Substitutions in a minibinder against a cytochrome P460 domain-containing protein

The target is a cytochrome P460 domain-containing protein from unclassified Gammaproteobacteria.

Target sequence: MKNLAGVAIMSVLVSGSTLAGGDPEFVPFPEGYKDGFSNYATVNRMNGKQLARLYANDKAVAGVRAGGETAEGAVVVMEIYKIRKDAEGNPVKDAAGLFVPEGLAAIAVMQKSGSWPEGFPAGHRAGDWGFALYTPNGEPKPNELECAGCHIPKKDQDYLFTWSQLKAYVQSR

Starting binder sequence: QKLPEEYVEELIEQVAEQLEAEFKSYKTVYQVDPVNPDTLKARLGIIFEKDGEDIYVAIKIVNGEVQKAFQADEDDYYLYIP

Structure prediction before any mutation:
């Protein structure tokens, strides 16, 4: 099949293009999040190989402050970093026991909406949360993650692995 | 969690077949993600060693069989193996 400039027809294009592990068509990159969102946590990931920095927008913070869950329009960003290793290949840690970041590897985004478009499959969501993965430059990152499936077991924590850190952040402010 | 060695060997054969490659040795096998009790879904990671280099392979398991295996660079592998 010969393809057109600007409109590439592949059997998996538009709505038939279900990328495992995210939907950047529905969950846009949150431009300006580094300066506009609250950086509420920095954690070593459980894999022992990466560091995460967590950001939440005002909607997320305001909802938690009200004593409930994140509000409609909440956006949570996780920056995922490569880490420094010593000559033996072991992670280097700072005085607080955190890994030392040596470059951004990916940016994961969660966005909450009660009114997702009908074309957004419910199987790609965890409750009202949609997910997307981005490169450090803010471009969609192809991946094999099953984001919604990993987050569904965290329903009692508003589907957030770092729910307790977000609560603590909000309470301290 | 430790997997039986015989099962790991079967998975490696399925991975090698899917990736059209041969793997003589591996360094580490990770089992990640609780199994979905209805489908026995699991994630596995195997780090193979070839010619002095590490080869990171992420694996989706459904009902005890390799559904999909994919080679990734280290950073992407650890996105899959949280």
């Amino acid at each position: 099949m010969k393809n057109l400039a600007g409109v590439a027809i592949m059997s998996v294009l538009v709505s038939g293009s279900t990328l495992a592990g995210g939907d950047p068509e529905f969950v846009p990159f949150p431009e300006g999040y580094k300066d506009g969102f609250s950086n509420y946590a920095t954690v070593n990931r459980m894999n022992g190989k990466q560091l995460a920095r967590l950001y939440a927008n005002d909607k997320a913070v305001a909802g938690v402050r009200a004593g409930g869950e994140t509000a409609e329009g909440a956006v949570v960003v996780m920056e995922i970093y490569k880490i420094r290793k010593d000559a033996e290949g072991n992670p280097v840690k700072d005085a607080a026991g955190l890994f030392v970041p040596e470059g951004l590897a990916a940016i994961a985004v969660m966005q909450k909406s009660g009114s997702w478009p009908e074309g957004f499959p419910a199987g790609h969501r965890a409750g009202d949360w949609g997910f997307a993965l981005y490169t450090p430059n803010g471009e969609p990152k192809p991946n094999e993650l099953e984001c919604a499936g990993c987050h569904i077991p965290k329903k009692d924590q508003d589907y957030l692995f770092t729910w307790s850190q977000l609560k603590a952040y909000v309470q301290s402010r | 969690q430790k997997l039986p060695e015989e099962y790991v060997e079967e998975l490696i054969e399925q991975v090698a077949e899917q990736l059209e490659a041969e793997f003589k040795s591996y360094k580490t096998v990770y089992q990640v993600d609780p199994v979905n009790p209805d489908t026995l879904k699991a994630r596995l990671g195997i780090i193979f060693e070839k010619d002095g280099e590490d080869i990171y392979v992420a694996i989706k398991i459904v009902n005890g069989e390799v559904q999909k295996a994919f080679q990734a660079d280290e950073d992407d592998y650890y996105l899959y193996i949280p």

All structures and effects on binding described here are computed predictions, and none comes from a laboratory measurement.

1. Problem: What happens when the binder's second helix receives the substitution Y80→H? Solution: The variant is predicted to bind far better. Y80 rests against the target's L145, whereas H80 also reaches N143 and E144 and forms a hydrogen bond to the E144 backbone. The smaller, polar ring plausibly fits closer to this target loop. The binder also repositions, so that its Q31 hydrogen-bonds to the backbone of target L145 and E146 and meets G149, while binder K60 and I81 lose hydrogen bonds to target E144 and N47, respectively. The gain may therefore owe something to the whole new arrangement. This variant becomes the parent sequence.

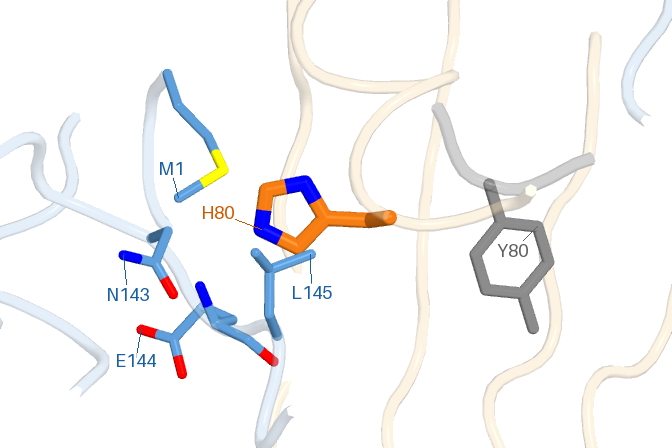
Y80→H is shown with target M1, N143, E144 and L145, with the old side chain in gray, the new one in orange and target residues in blue. The close-ups each come from a single predicted structure, whose polar contacts are dashed; a bond that most other predictions lack is treated as absent in the text.

2. Problem: How does the binder respond to V32→E, in the loop after its first strand? Solution: Computed binding goes down. Like valine, glutamate makes a backbone-to-backbone hydrogen bond with target G149 and lies against I152 and P153. However, binder Q31 and R43 lose their hydrogen bonds to the backbone of target L145. A charge probably sits poorly against the nonpolar I152 and P153 and may disturb neighboring contacts. The parent sequence keeps V32.

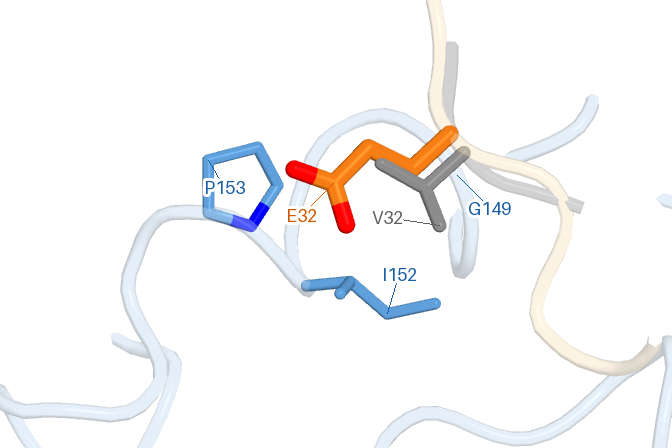
V32→E is shown with target G149, I152 and P153.

3. Problem: What follows from making D75→Q and D76→V together in the binder's second helix? Solution: The pair is strongly disfavored by the calculation. In the parent sequence, D75 forms a salt bridge with target K82 and a backbone hydrogen bond to Q50, while D76 pairs with target K141. The variant cannot be placed reliably on the target, so its contacts are unknown. Removing negative charges that face lysines is a likely cause, though the two effects cannot be separated. Both aspartates stay.

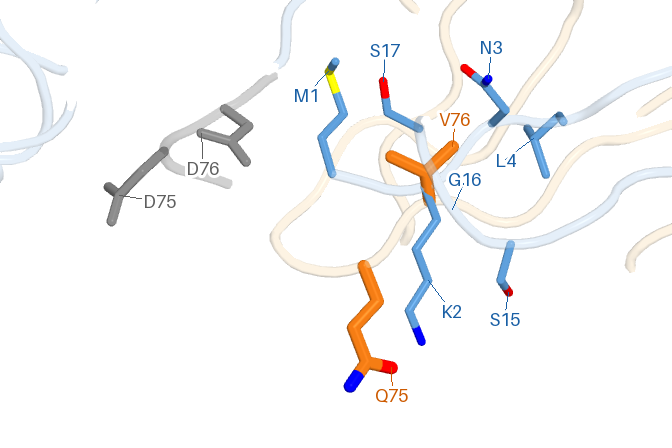
D75→Q and D76→V are shown with the variant overlaid on the earlier design's pose, near target M1 to L4 and S15 to S17.

4. Problem: Does it matter if the binder takes V32→I in its loop and L79→T in its second helix? Solution: Predicted affinity is lower. I32 preserves valine's contacts with target G149, I152 and P153. T79 gives up leucine's hydrophobic contact with target I80 and A106 and hydrogen-bonds to Q50 instead. Binder P34, V35 and R43 find new contacts, but Q31 and R43 lose their bonds to the target's L145 backbone, and K60 loses its salt bridge with target E144. A short polar side chain may cover the greasy patch at target I80 poorly, although the added bulk at binder position 32 could also contribute. Neither substitution is retained.

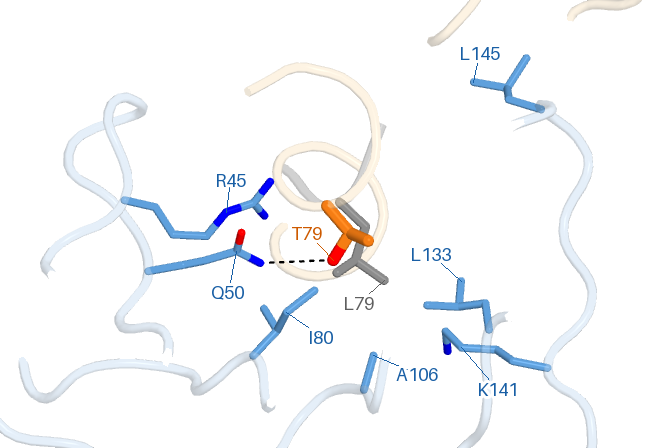
L79→T is shown with target R45, Q50, I80, A106, L133, K141 and L145.

5. Problem: What is the effect of Q71→E with A72→L, in the binder's fourth strand? Solution: The variant is predicted to bind better. Before the change, Q71 shares a backbone hydrogen bond with target K2, and A72 grazes M1. Afterward, neither position touches the target consistently, so the contacts do not explain the improvement. An effect on the binder's own fold is conceivable, and neither substitution can be credited alone. Both join H80 in the new parent sequence.

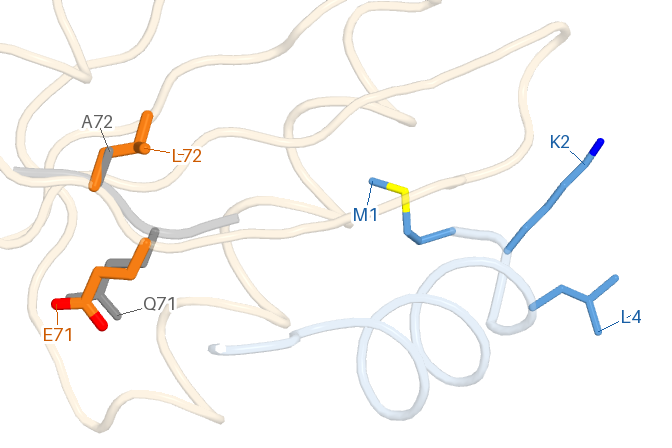
Q71→E and A72→L are shown with target M1, K2 and L4.

6. Problem: What does A69→V do in the same binder strand? Solution: Computed binding is essentially unchanged. Alanine only brushes target I9, and the larger valine settles against it. The two hydrophobic side chains are chemically well matched, but the added contact apparently counts for little. The parent sequence keeps A69.

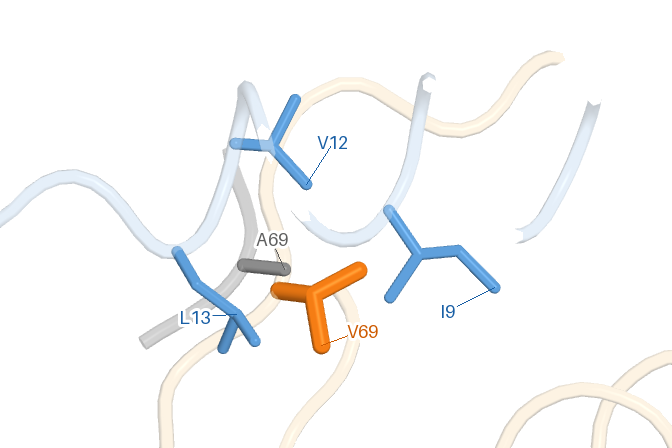
A69→V is shown with target I9, V12 and L13.

7. Problem: How does V32→E fare in a binder that now carries E71 and L72? Solution: Predicted affinity is much lower. The binder moves, and E32 has no lasting contact with the target, where valine engages G149, I152 and P153. Binder Q31 loses its hydrogen bonds to the backbone of target L145 and E146, and R43 loses its bond to the E144 backbone, which binder K60 now reaches. As in variant 2, a charge at this nonpolar site seems to unsettle the nearby hydrogen bonds. V32 remains.

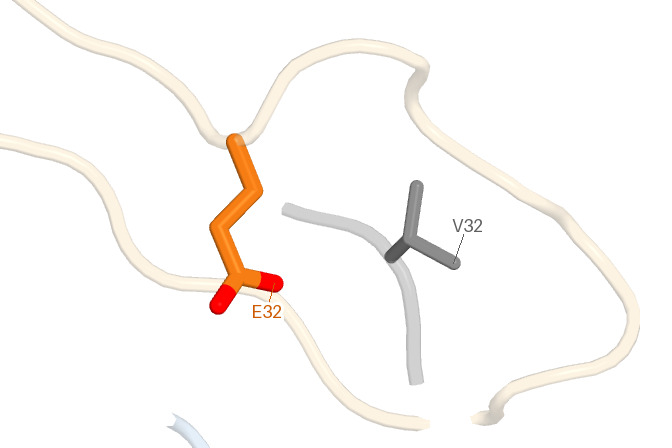
V32→E is shown with the old binder overlaid on the new pose, and no target residue is near enough to be drawn.

8. Problem: What results when Q31→P, in the binder's first strand, accompanies V32→E? Solution: This variant is predicted to bind far worse. In the parent sequence, Q31 hydrogen-bonds to the backbone of target L145 and E146 and lies against G149 and C150, while V32 covers I152 and P153. The prediction finds no trustworthy placement for the variant. Proline cannot donate hydrogen bonds and may distort the strand, but V32→E is already strongly disfavored alone, so the proline's share is unknown. The parent sequence is unchanged.

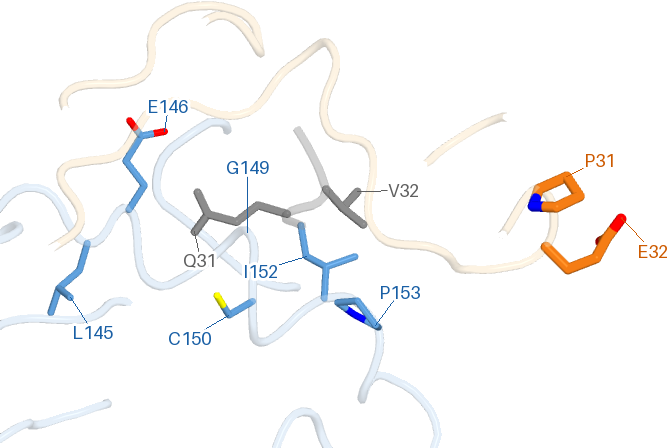
Q31→P and V32→E are shown with the variant overlaid on the earlier design's pose, beside target L145, E146, G149, C150, I152 and P153.

9. Problem: And if V32→E is instead paired with V62→I, in the binder's third strand? Solution: Computed binding goes down sharply. Position 62 makes no regular contact with the target as either residue. E32 keeps the backbone bond to target G149 and the contacts with I152 and P153, while binder R43 no longer leans on target L145. These modest changes do not account for so large a drop, although it agrees with the other glutamate variants at position 32. Neither substitution is carried forward.

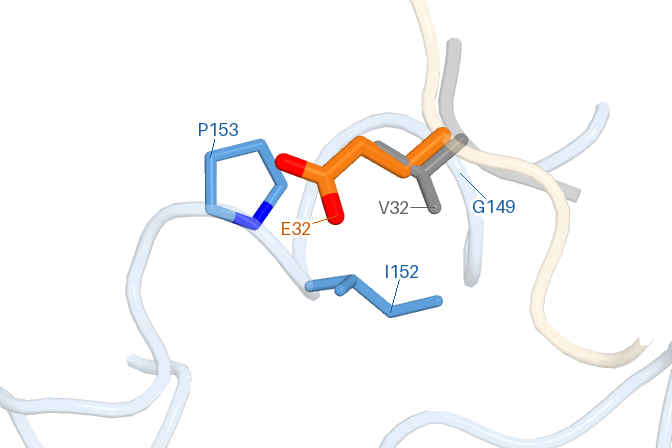
V32→E is shown with target G149, I152 and P153.

10. Problem: What comes of Q14→E in the binder's first helix, together with A69→V? Solution: Predicted affinity stays about the same. Q14 skims target A5, G6 and V7, and E14 skims I9 instead. V69 lies against target V12, where alanine only brushes I9. Binder R43 gains a salt bridge with target E146, and binder L79 reaches target L145. In exchange, K60 loses its salt bridge with target E144, and H80 loses its N143 contact and its bond to the E144 backbone. The gains and losses may roughly cancel, and the parent sequence stands.

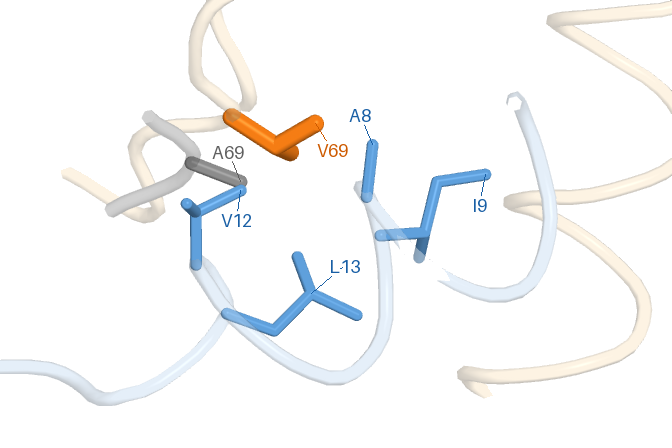
A69→V is shown with target A8, I9, V12 and L13.

11. Problem: How do Q31→E and R43→Y, in the binder's first and second strands, affect the design? Solution: The calculation strongly disfavors them. E31 still touches target G149 and C150, and Y43 still touches L145, but the hydrogen bonds that Q31 and R43 make to the backbone of target E144 to E146 disappear. Glutamate cannot replace glutamine as a donor, and tyrosine lacks arginine's charge and versatile donor group. The pair also makes the binder more negative beside an acidic loop, another likely cost. The binder reorients, with new contacts from V35, F70 and L72, while K60 loses its salt bridge and K68 its close packing with target E144, and Y78 its packing with target N47. Both substitutions are dropped, with their separate effects unresolved.

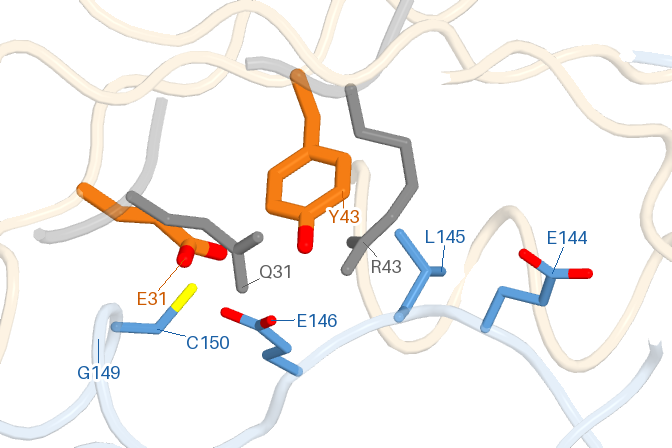
Q31→E and R43→Y are shown with target E144, L145, E146, G149 and C150.

12. Problem: What happens when the binder combines Q31→P with V32→I? Solution: The variant is predicted to bind much worse. The binder adopts a different position, in which both residues lose their hold on the target stretch from L145 to P153. Binder P34 also leaves target G123 and I152, and K41 loses its salt bridge with target E146, despite new contacts from binder R43, L79 and I81. Since I32 keeps its contacts in variant 4, proline is the likelier disruptor, though it is never tested alone. Q31 and V32 stay.

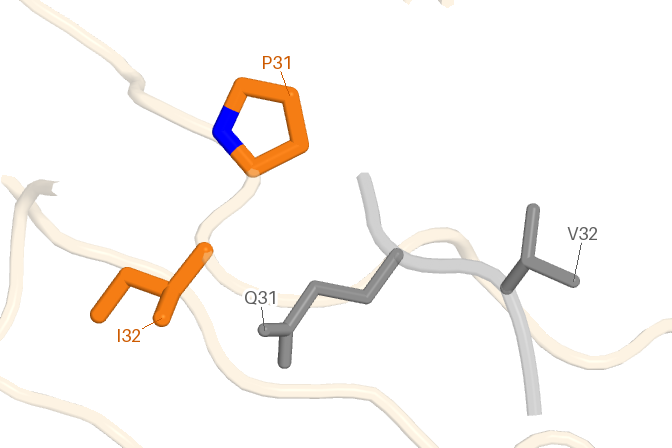
Q31→P and V32→I are shown with the old binder overlaid on the new pose, and no target residue is near enough to be drawn.

13. Problem: What is the result of V15→D in the binder's first helix with F70→M in its fourth strand? Solution: Predicted affinity is far lower. V15 rests on target I9, a contact that aspartate does not maintain. M70 lies against target E144 as phenylalanine does, but the binder as a whole is displaced. A charge at a hydrophobic position could upset either the interface or the binder's fold, and losing the rigid aromatic ring may also matter. The pair is not retained.

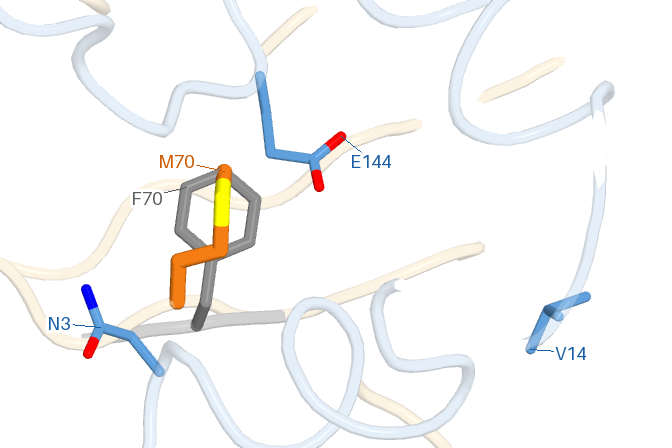
F70→M is shown with target N3, V14 and E144.

14. Problem: How does the design respond to V66→P in the binder's fourth strand and L79→I in its second helix? Solution: Computed binding hardly moves. P66 only grazes target I9, which valine contacts more fully. I79 keeps leucine's contact with target I80 and trades A106 for L145. Unlike the threonine of variant 4, isoleucine preserves a sizeable hydrophobic side chain, which may be why it is tolerated. The parent sequence keeps V66 and L79.

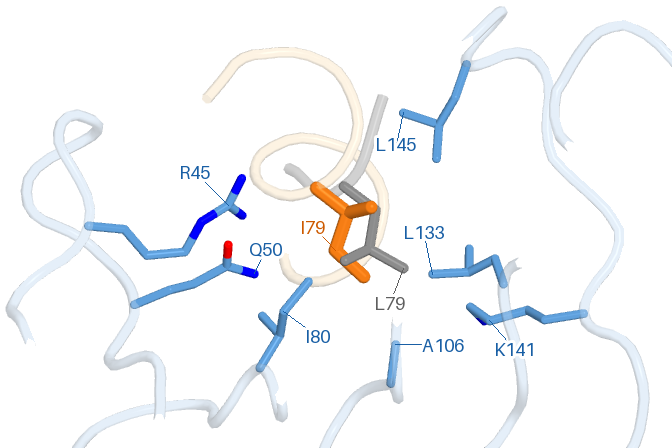
L79→I is shown with target R45, Q50, I80, A106, L133, K141 and L145.

15. Problem: What does Q67→K do in the binder's fourth strand? Solution: The calculation is nearly indifferent to it. Neither glutamine nor lysine contacts the target consistently, so the new charge apparently has no partner there. The substitution is not carried forward.

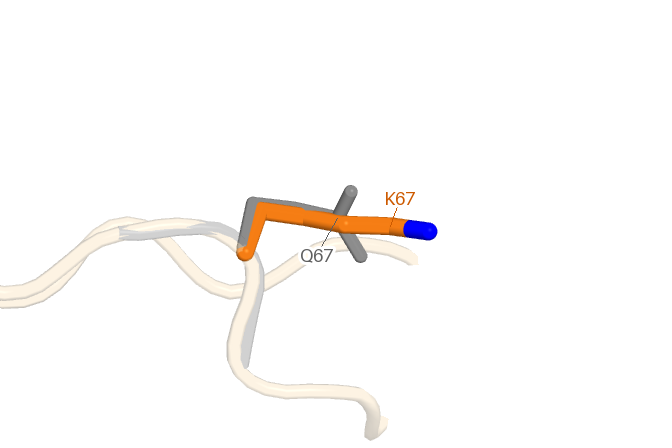
Q67→K is shown with no target residue near enough to be drawn.

The best design overall is variant 5, which carries Y80→H, Q71→E and A72→L. It is predicted to bind far better than the starting binder, and its interface is modelled with confidence.

Final binder sequence: QKLPEEYVEELIEQVAEQLEAEFKSYKTVYQVDPVNPDTLKARLGIIFEKDGEDIYVAIKIVNGEVQKAFELDEDDYYLHIP

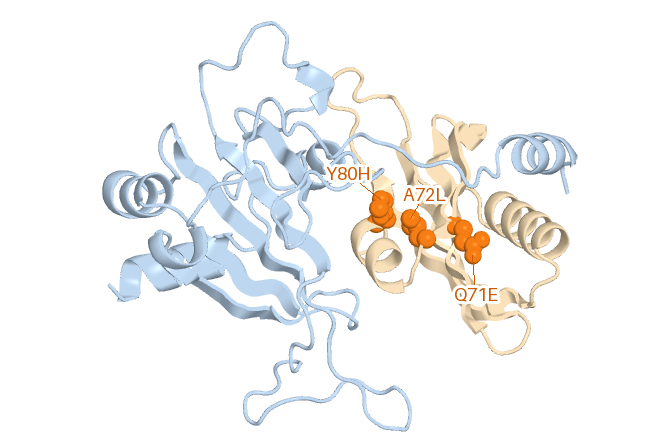
The final complex is shown with the target in pale blue, the binder in pale orange and the side chains that differ from the start as orange spheres.

The predictions favor a binder that meets the target's acidic loop, N143 to E146, with hydrogen-bond donors and positive charges. Binder Q31, R43 and H80 bond to its backbone, K41, K60 and K68 pair with its glutamates, and F70 lies against E144. Histidine in place of tyrosine at position 80 is the clearest single gain. Beside this loop, target I152 and P153 suit a compact nonpolar residue, V32, whose backbone bonds to target G149, with binder P34 alongside.

In the binder's second helix, the predictions favor acidic residues, with E74, D75 and D76 facing target K85, K82 and K141, respectively. Y78 lies against target N47, K49 and Q50, and leucine or isoleucine at position 79 covers target I80. Binder V15 and V66 give target I9 nonpolar company, although extra contact there from position 69 brings no computed benefit.

The clearest thing to avoid is glutamate at binder position 32. On the weaker evidence of paired substitutions, the predictions also argue against giving up the donors at 31 and 43, neutralizing 75 and 76 together, placing a small polar residue at 79, and combining a charge at 15 with loss of the ring at 70.